Side-chain edits in a nanobody against pyridoxamine 5'-phosphate oxidase

The target is a pyridoxamine 5'-phosphate oxidase protein from Romboutsia: MENIINNQKSLMISSLNENKLPEISYAPFVMIDKDIYLYLSKAASHYYNLTNDKNCSVMIIEDEKDSKTIFARKRVSFECEATKLENADEAIYNKFDEVHDPSMMMVLKTLDFDIFKLNIKSGRLVKGFGQAFDINIKNKEFELIQVKEINHKGK

The starting nanobody, numbered sequentially along its chain, is: EVQLVESGGGLVKPGGSLRLSCAASGFTVSKYVTAWFRQAPGKEREFVSAINWDGKTQYADSVKGRFTISRDNAKNSLYLQMNSLRAEDTAVYYCARYGKIDKYIGFFDDIYWGQGTLVTVSS

This is the structural model for those sequences.
């Protein structure tokens, strides 16, 4: 799981727009202590979607060119609750500088961007065929429970 | 057609000053985020300074207090005043303009670069 997360710098976001319809977007992210942090623009729809409805899902997925088969492409998804941070800790900005292009981060600091914290509630990991896991949060740690196979014939 | 043309580079002694200019055409400089970057030989391009449409600025720590970004709306130009120059400031300096932040992408839609102007700080 950590390899999938550490090899990607952005994630896909599913959020609800003002009409309660699903909207897909993406953003650069960092992870600190099992929480995801996003740096979102006030010019973008997902800023307001996540401000108005905290519930969202995210996906971190390996590049297609690195996948042995598209049908079992390595990925992790999380069900999250979003919170806009009014006064984000400097440690979060330092993590963005470490993971992302510091030059771009300096440009973004001239703009109306805010930090959003995504608190992970649950998730699902796919590492390949027959390698699917439910992700629970137990004692501030990820707990992976392998998904039992489902027989299609006679079930 | 968006164009950015830098000028004002040259050879200067340590402790000296230079003023770089970036003449913009095809857009109004004060309506966009504009920036200076630099690239030293054998290194990646690095951020120097930026200014947004409201006049808010950012500076790399290595140049803060020595460099000042500004713009002149009448001349549609961006400037970098460089004071107390050091050998490590030797680089090709680039002017850049960022596009608008797209409502659906949530990020800049494009970046335009100038051709660069060489600044050499040497005894």
């Amino acid at each position: 799981m950590e390899n999938i997360i550490n090899n990607q710098k952005s994630l896909m976001i599913s959020s609800l727009n003002e009409n309660k319809l699903p909207e897909i977007s993406y953003a650069p992210f960092v992870m600190i202590d099992k929480d995801i942090y996003l740096y979102l623009s006030k010019a973008a729809s997902h800023y307001y979607n996540l401000t108005n409805d905290k519930n969202c899902s995210v996906m971190i997925i390996e590049d297609e060119k690195d996948s042995k088969t598209i049908f079992a492409r390595k990925r992790v998804s999380f069900e999250c609750e979003a919170t806009k941070l009014e006064n984000a800790d400097e440690a979060i900005y330092n993590k963005f500088d470490e993971v992302h292009d510091p030059s771009m981060m300096m440009v973004l600091k001239t703009l109306d961007f805010d930090i959003f914290k995504l608190n992970i509630k649950s998730g699902r990991l796919v590492k390949g065929f027959g390698q699917a896991f439910d992700i629970n949060i137990k004692n501030k740690e990820f707990e992976l429970i392998q998904v039992k196979e489902i027989n299609h014939k006679g079930k | 057609e968006v164009q950015l043309v830098e000028s004002g580079g040259g050879l200067v002694k340590p402790g000296g000053s230079l003023r770089l200019s970036c003449a913009a055409s095809g857009f109004t400089v004060s309506k966009y985020v504009t920036a200076w970057f630099r690239q030293a030989p054998g290194k990646e391009r690095e951020f120097v300074s930026a200014i947004n449409w409201d006049g808010k600025t950012q500076y790399a720590d290595s140049v803060k207090g020595r460099f000042t970004i500004s713009r002149d709306n009448a001349k549609n130009s961006l400037y970098l005043q460089m004071n107390s120059l050091r050998a490590e400031d030797t680089a090709v300096y680039y002017c850049a303009r960022y596009g608008k932040i797209d409502k659906y992408i949530g990020f800049f839609d494009d970046i335009y670069w100038g051709q660069g102007t060489l600044v050499t700080v040497s005894s």

All structures and outcomes here are computed predictions, untested by experiment.

What happens when the binder takes p.Lys56Asp and p.Phe107Thr together? In CDR2, Lys56 hydrogen-bonds to the backbone of target Lys109 and rests on Thr110; in CDR3, Phe107 lies against target Met104 and Leu108. The pair is predicted to destabilize the complex. No reliable pose emerges, and either the reversed charge or the lost ring could be responsible.

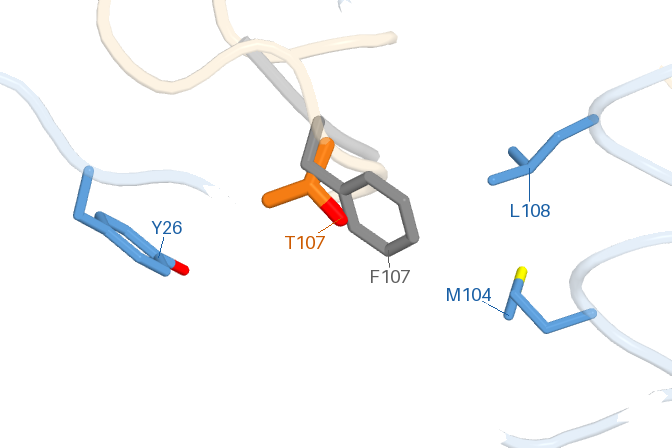
The p.Phe107Thr edit, with the old side chain gray, the new one orange, and target Tyr26, Met104 and Leu108 blue. Each close-up shows one of several predicted models, with close polar atoms joined by dashes; the description keeps to bonds found in a majority of the models.

How does p.Ile101Tyr fare in CDR3, where the isoleucine touches target Ser41, Ala43 and Phe113? It brings a large predicted loss. The calculation cannot place the binder with confidence, perhaps because a long, rigid ring does not fit the available space.

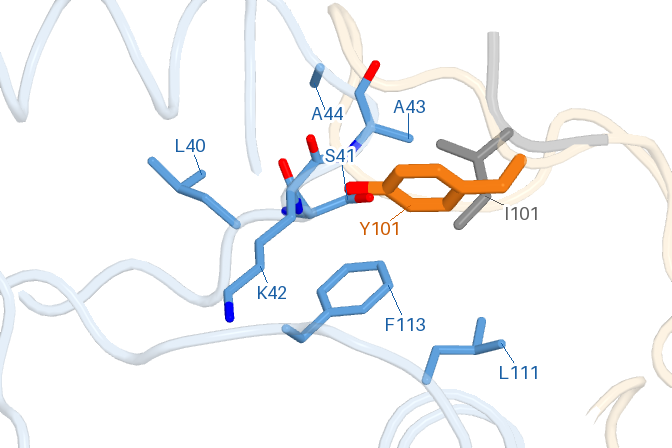
The p.Ile101Tyr variant laid onto the parent's pose, near target Ser41, Ala43 and Phe113.

What about p.Tyr98Asn, at a CDR3 ring that leans on Met104 and Val107 of a target helix? This design scores far below the parent and has no dependable pose. A short, polar amide probably cannot cover those hydrophobic side chains.

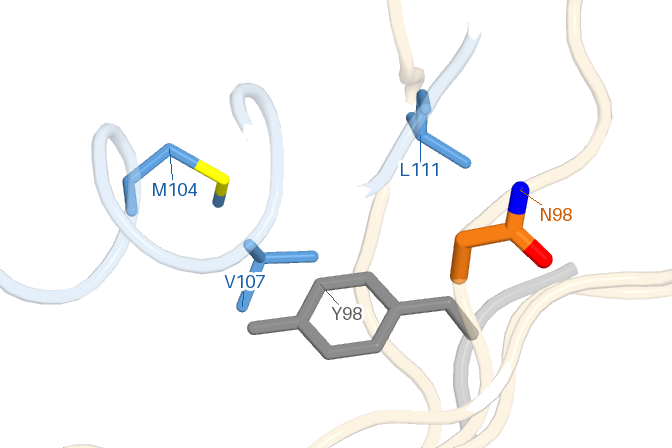
The p.Tyr98Asn edit beside target Met104, Val107 and Leu111.

What follows from p.Trp53Met with p.Phe108Met? Binder Trp53 meets target Leu111, while binder Phe108 sits against target Met104, Val107 and Leu111. The combination is predicted to be neutral, and the parent stays. Binder Met53 only grazes target Leu111, but binder Met108 contacts target Leu108 and Leu111, and binder Phe107 picks up target Phe113. Flexible hydrophobic chains seem able to trade one set of contacts for another.

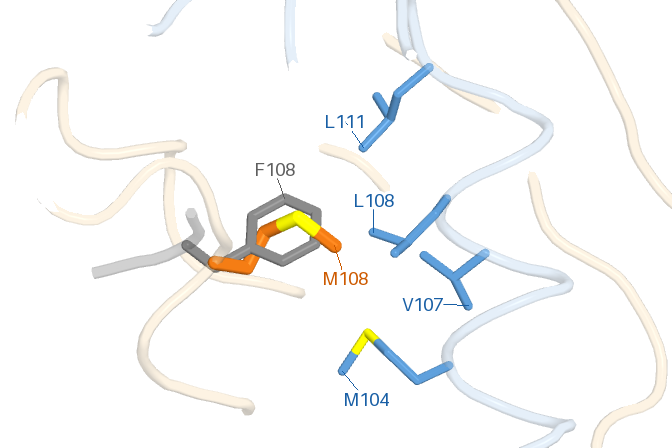
The p.Phe108Met edit among target Met104, Val107, Leu108 and Leu111.

And p.Phe108Ile alone, replacing that same ring against target Met104, Val107 and Leu111? It is disfavored by the calculation, with no trustworthy pose. Isoleucine is also hydrophobic, so shape is the likely issue: it branches near the backbone and has less reach than phenylalanine or methionine.

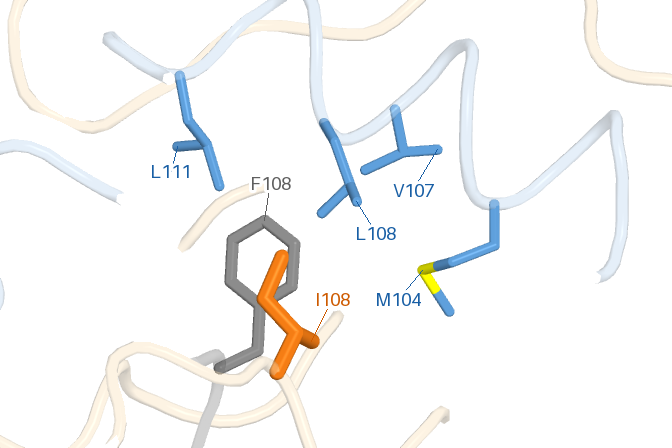
The p.Phe108Ile edit with target Met104, Val107, Leu108 and Leu111.

Where does p.Lys103Thr with p.Phe108Leu lead? Binder Lys103 shares a backbone-to-backbone hydrogen bond with target Ser45, and binder Phe108 covers target Met104, Val107 and Leu111. The result is a large predicted loss, and the pose is uncertain. Threonine might distort the bonded backbone, or leucine might fill the ring's space poorly; this design cannot separate the two.

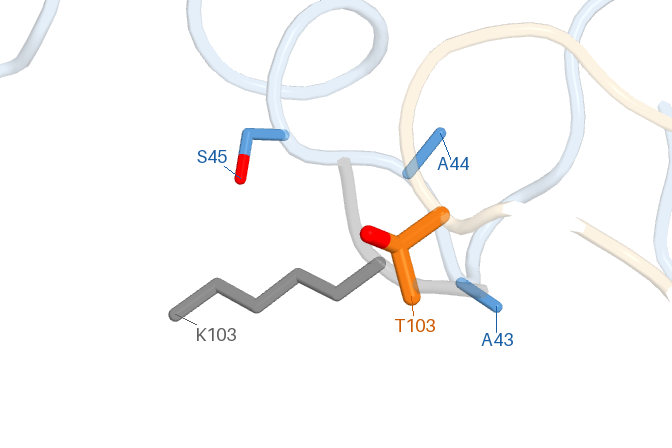
The p.Lys103Thr edit near target Ala43, Ala44 and Ser45.

What should we expect from p.Ile101Leu and p.Ile105Asn? Binder Ile101 contacts target Ser41, Ala43 and Phe113, whereas binder Ile105 only brushes target Tyr26. The pair is predicted to stabilize the complex, and this design becomes the parent. Leu101 now lies against target Ala43 and Leu111, and Asn105 settles on target Tyr26. Binder Phe107 also leaves target Met104 and Leu108 for Pro28. The loop may be seating itself better, though neither edit can take the credit alone.

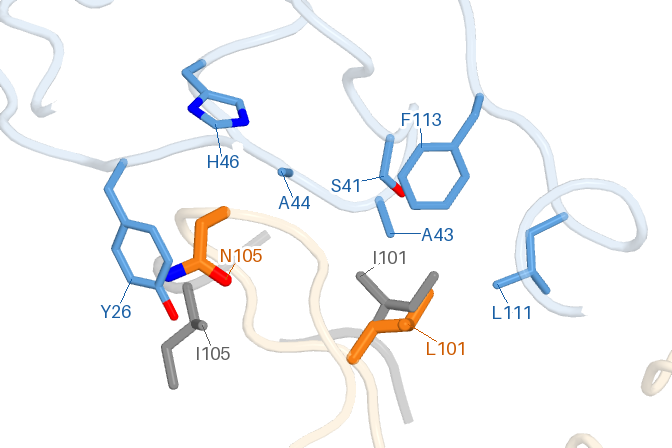
The p.Ile101Leu and p.Ile105Asn edits with target Tyr26, Ser41, Ala43, Leu111 and Phe113.

How does this parent respond to p.Trp53Val with p.Phe108Met? Its Trp53 touches target Leu111, and its Phe108 now spans target Met104, Val107, Leu108 and Leu111. The design is strongly disfavored and yields no convincing pose. Since Met108 is tolerated alongside Met53, suspicion falls on the short, branched valine, although the parent has changed too.

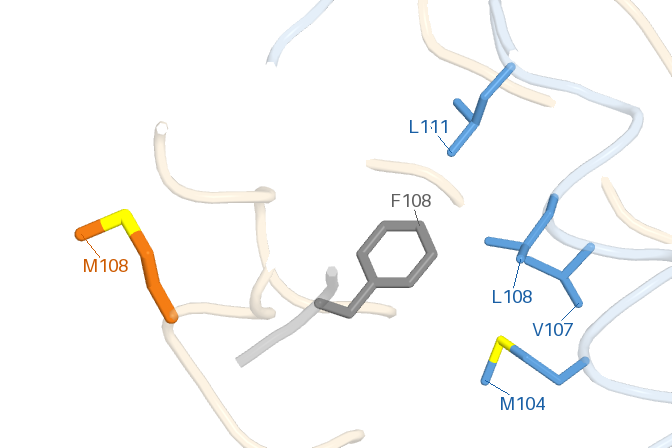
The p.Phe108Met edit laid onto the parent's pose, with target Met104, Val107, Leu108 and Leu111.

What does p.Asn105Asp do where the binder's amide rests on target Tyr26? It scores about level with the parent, so asparagine stays. Aspartate keeps the same contact, suggesting that size and shape matter more here than the difference in charge.

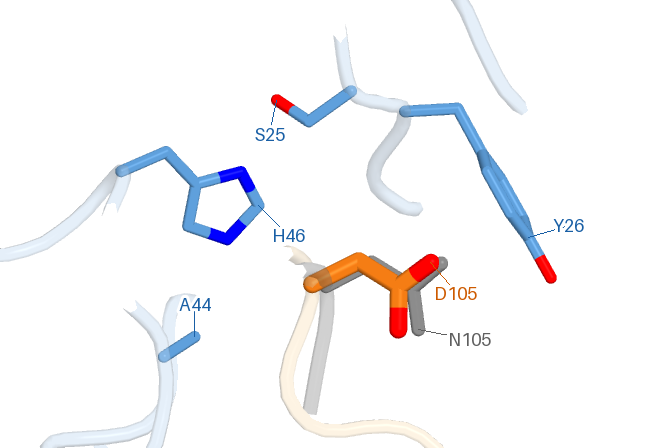
The p.Asn105Asp edit beside target Ser25, Tyr26, Ala44 and His46.

And p.Lys56Arg, at the lysine that bonds to the backbone of target Lys109 and touches Thr110? This edit is predicted to be beneficial and is carried forward. Arg56 forms a salt bridge with target Asp112. Its longer reach and broad charged tip probably engage that carboxylate more readily than lysine can.

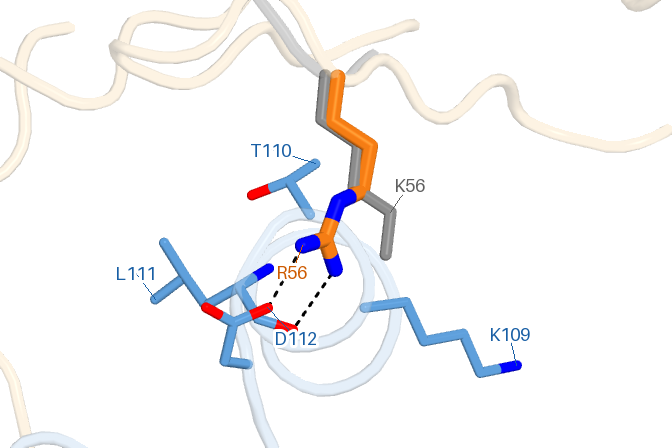
The p.Lys56Arg edit near target Lys109, Thr110 and Asp112.

What comes of p.Asn52His? This CDR2 asparagine nestles against target Thr110 and hydrogen-bonds to its backbone. The edit is predicted to be strongly deleterious, leaving no reliable pose. A bulkier ring presumably cannot reproduce the amide's bonding geometry at such close quarters.

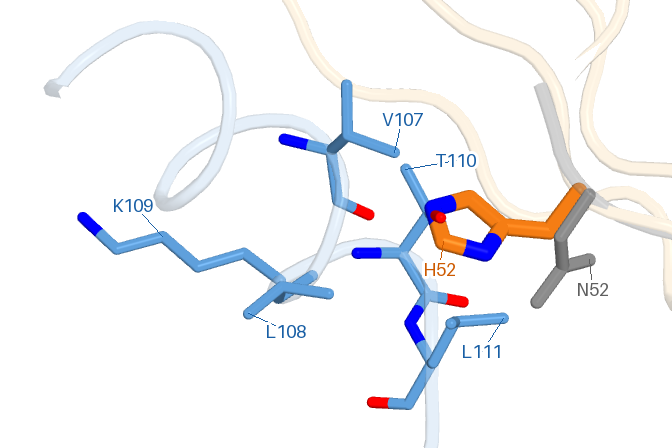
The p.Asn52His variant laid onto the parent's pose, beside target Lys109, Thr110 and Leu111.

How does p.Phe108Trp suit the patch of target Met104, Val107, Leu108 and Leu111 that the phenylalanine covers? It scores below the parent. Tryptophan touches the same residues, and binder Phe107 even gains target Tyr26, so the contacts do not explain the result.

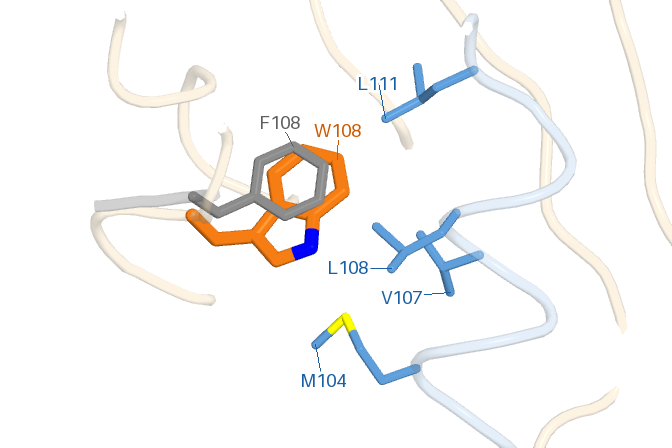
The p.Phe108Trp edit against target Met104, Val107, Leu108 and Leu111.

What if CDR2 takes p.Trp53Pro and p.Asp54Ser? Trp53 leans on target Leu111, while Asp54 has no consistent partner on the target. The outcome is a predicted loss. Neither new residue holds a target contact, although binder Phe107 again reaches target Tyr26. Losing the tryptophan's packing is a plausible cause, as is a change in loop shape.

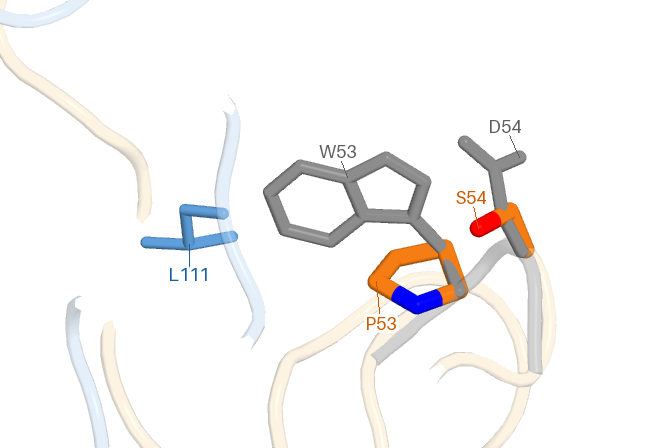
The p.Trp53Pro and p.Asp54Ser edits with target Leu111.

What is the effect of p.Arg56Val with p.Lys103His? Binder Arg56 pairs with target Asp112, and binder Lys103 bonds through its backbone to target Ser45. Together the edits are predicted to destabilize the complex. Val56 touches target Thr110 but cannot make a salt bridge, and His103 merely skims target Ala43, Ala44 and Ser45. Binder Phe47 also loses its backbone hydrogen bond to target Ser103. These missing polar links probably contribute.

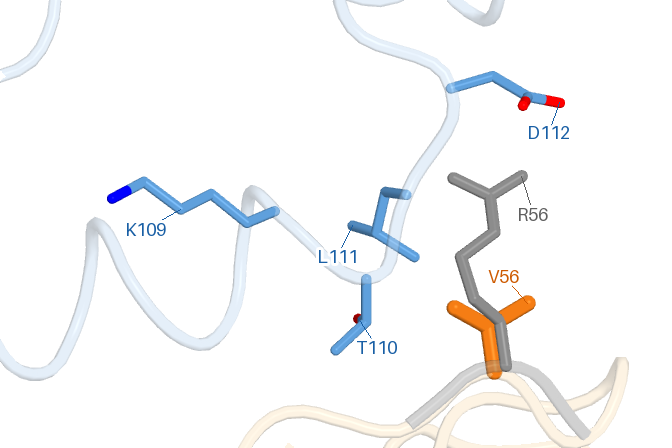
The p.Arg56Val edit near target Lys109, Thr110 and Asp112.

How do p.Tyr98Lys and p.Asp102Leu fare? Binder Tyr98 covers target Met104 and Val107, and binder Asp102 lightly touches target Ala43 and Ala44. The design falls far below the parent in the calculation, with no dependable pose. A charge on that hydrophobic surface is a likely cost, echoing the asparagine edit at 98, but the leucine may share the blame.

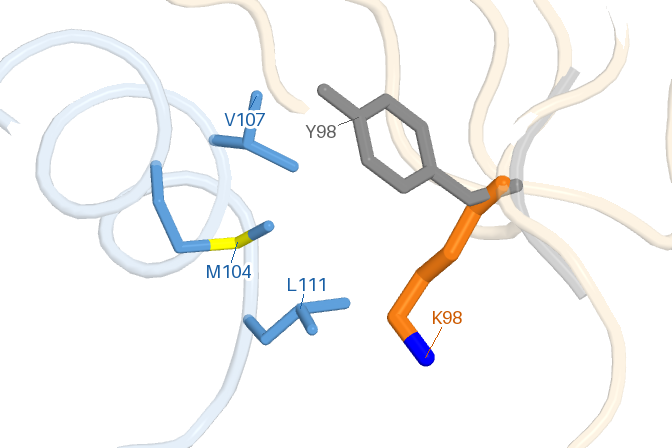
The p.Tyr98Lys edit laid onto the parent's pose, with target Met104, Val107 and Leu111.

What about p.Tyr98Phe with p.Tyr104Asp? Binder Tyr98 still rests on target Met104 and Val107, while binder Tyr104 makes only glancing contact with target Glu23, Ser25, Ala44, Ser45 and His46. This design is favored by the calculation and becomes the parent. Phe98 keeps the ring's contacts, and Asp104 just grazes target Ser25, Ala44 and His46. Elsewhere, binder Phe37 gains target Val107, and binder Arg56 bonds to the backbone of target Thr110. The hydroxyl at 98 appears dispensable, though either edit could supply the gain.

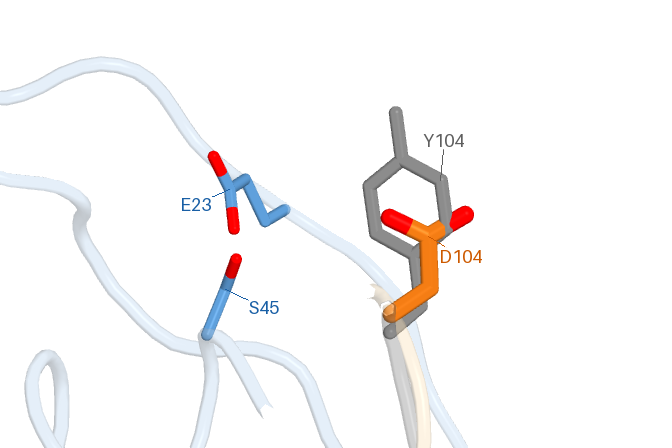
The p.Tyr104Asp edit with target Glu23 and Ser45.

What does p.Asn105Pro bring, at the asparagine lying on target Tyr26? It is predicted to destabilize the complex greatly. Proline scarcely reaches that tyrosine. The hydrogen bonds from binder Lys103 to target Ser45 and from binder Arg56 to target Thr110 disappear, and binder Phe107 leaves target Pro28 for Val107. New contacts by binder Phe37 and Trp53 apparently do not compensate. Proline's constrained backbone probably reshapes the loop and shifts the wider interface.

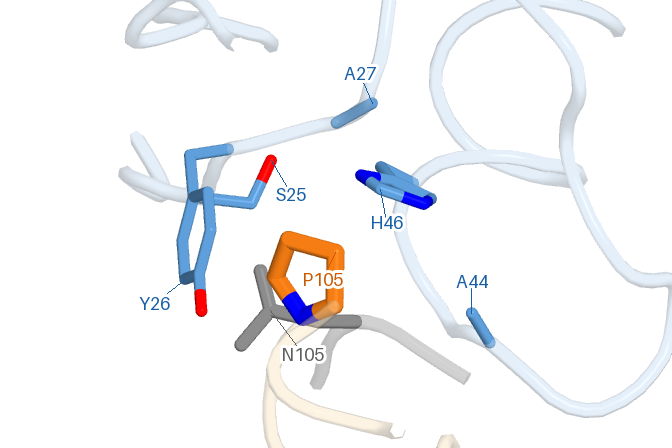
The p.Asn105Pro edit beside target Ser25, Tyr26 and His46.

What happens with p.Asp104Arg and p.Phe107Leu? Binder Asp104 brushes target Ser25, Ala44 and His46, and binder Phe107 sits on target Tyr26 and Pro28. The pair gives a predicted gain and is kept. Arg104 lies along target Glu23 and Ser25, forming a salt bridge with that glutamate and a hydrogen bond to the backbone of target Ile24. Leu107 contacts target Tyr26 and Phe113, while binder Asn105 adds contact with target Ser25 and a backbone hydrogen bond to His46. Matching the strand's negative charge is an appealing explanation, but the arginine is not tested alone.

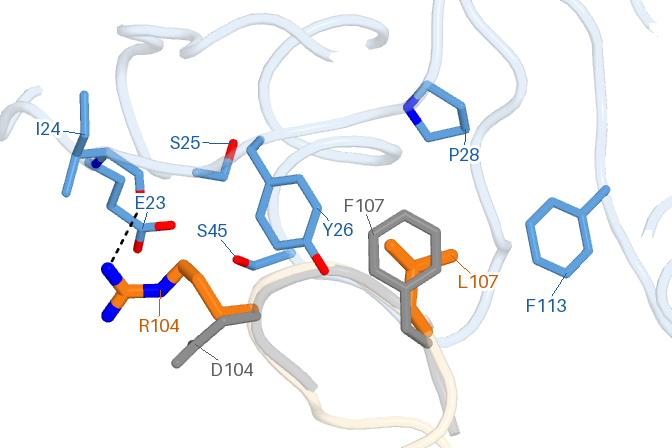
The p.Asp104Arg and p.Phe107Leu edits with target Glu23, Ile24, Ser25, Tyr26, Pro28 and Phe113.

That design is the best overall and scores far above the start. It carries p.Lys56Arg, p.Tyr98Phe, p.Ile101Leu, p.Tyr104Arg, p.Ile105Asn and p.Phe107Leu, and its confidently modelled interface comes from this sequence: EVQLVESGGGLVKPGGSLRLSCAASGFTVSKYVTAWFRQAPGKEREFVSAINWDGRTQYADSVKGRFTISRDNAKNSLYLQMNSLRAEDTAVYYCARFGKLDKRNGLFDDIYWGQGTLVTVSS

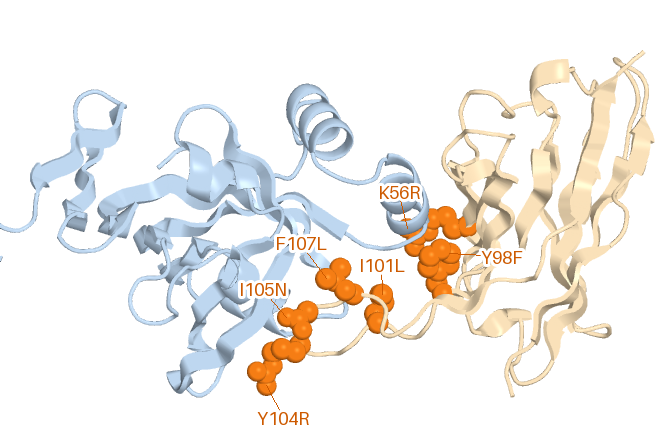
The whole final complex, with the target pale blue, the binder pale orange, and side chains that differ from the start as orange spheres.

What, then, does this target want? The predictions favor hydrophobic cover for target Met104, Val107, Leu108 and Leu111, supplied by binder Phe98 and Phe108 with support from Val33, Phe37, Phe47 and Trp53. The favored design also has leucine at binder 101, against target Ala43 and Leu111, and at binder 107, against target Tyr26 and Phe113.

Around that core, the predictions favor well-matched polar partners: arginine at binder 56 for target Asp112, probably arginine at binder 104 for target Glu23, and a compact asparagine or aspartate at binder 105. They also favor keeping the hydrogen bonds from binder Asn52 and Lys103 to the target backbone at Thr110 and Ser45.

On the binder, the calculation argues against histidine at 52, asparagine at 98, tyrosine at 101, proline at 105, and isoleucine or tryptophan at 108. With less certainty, because the edits come in pairs, it also disfavors valine or proline at 53, removing the positive charge at 56, lysine at 98, replacing Lys103, and threonine at 107.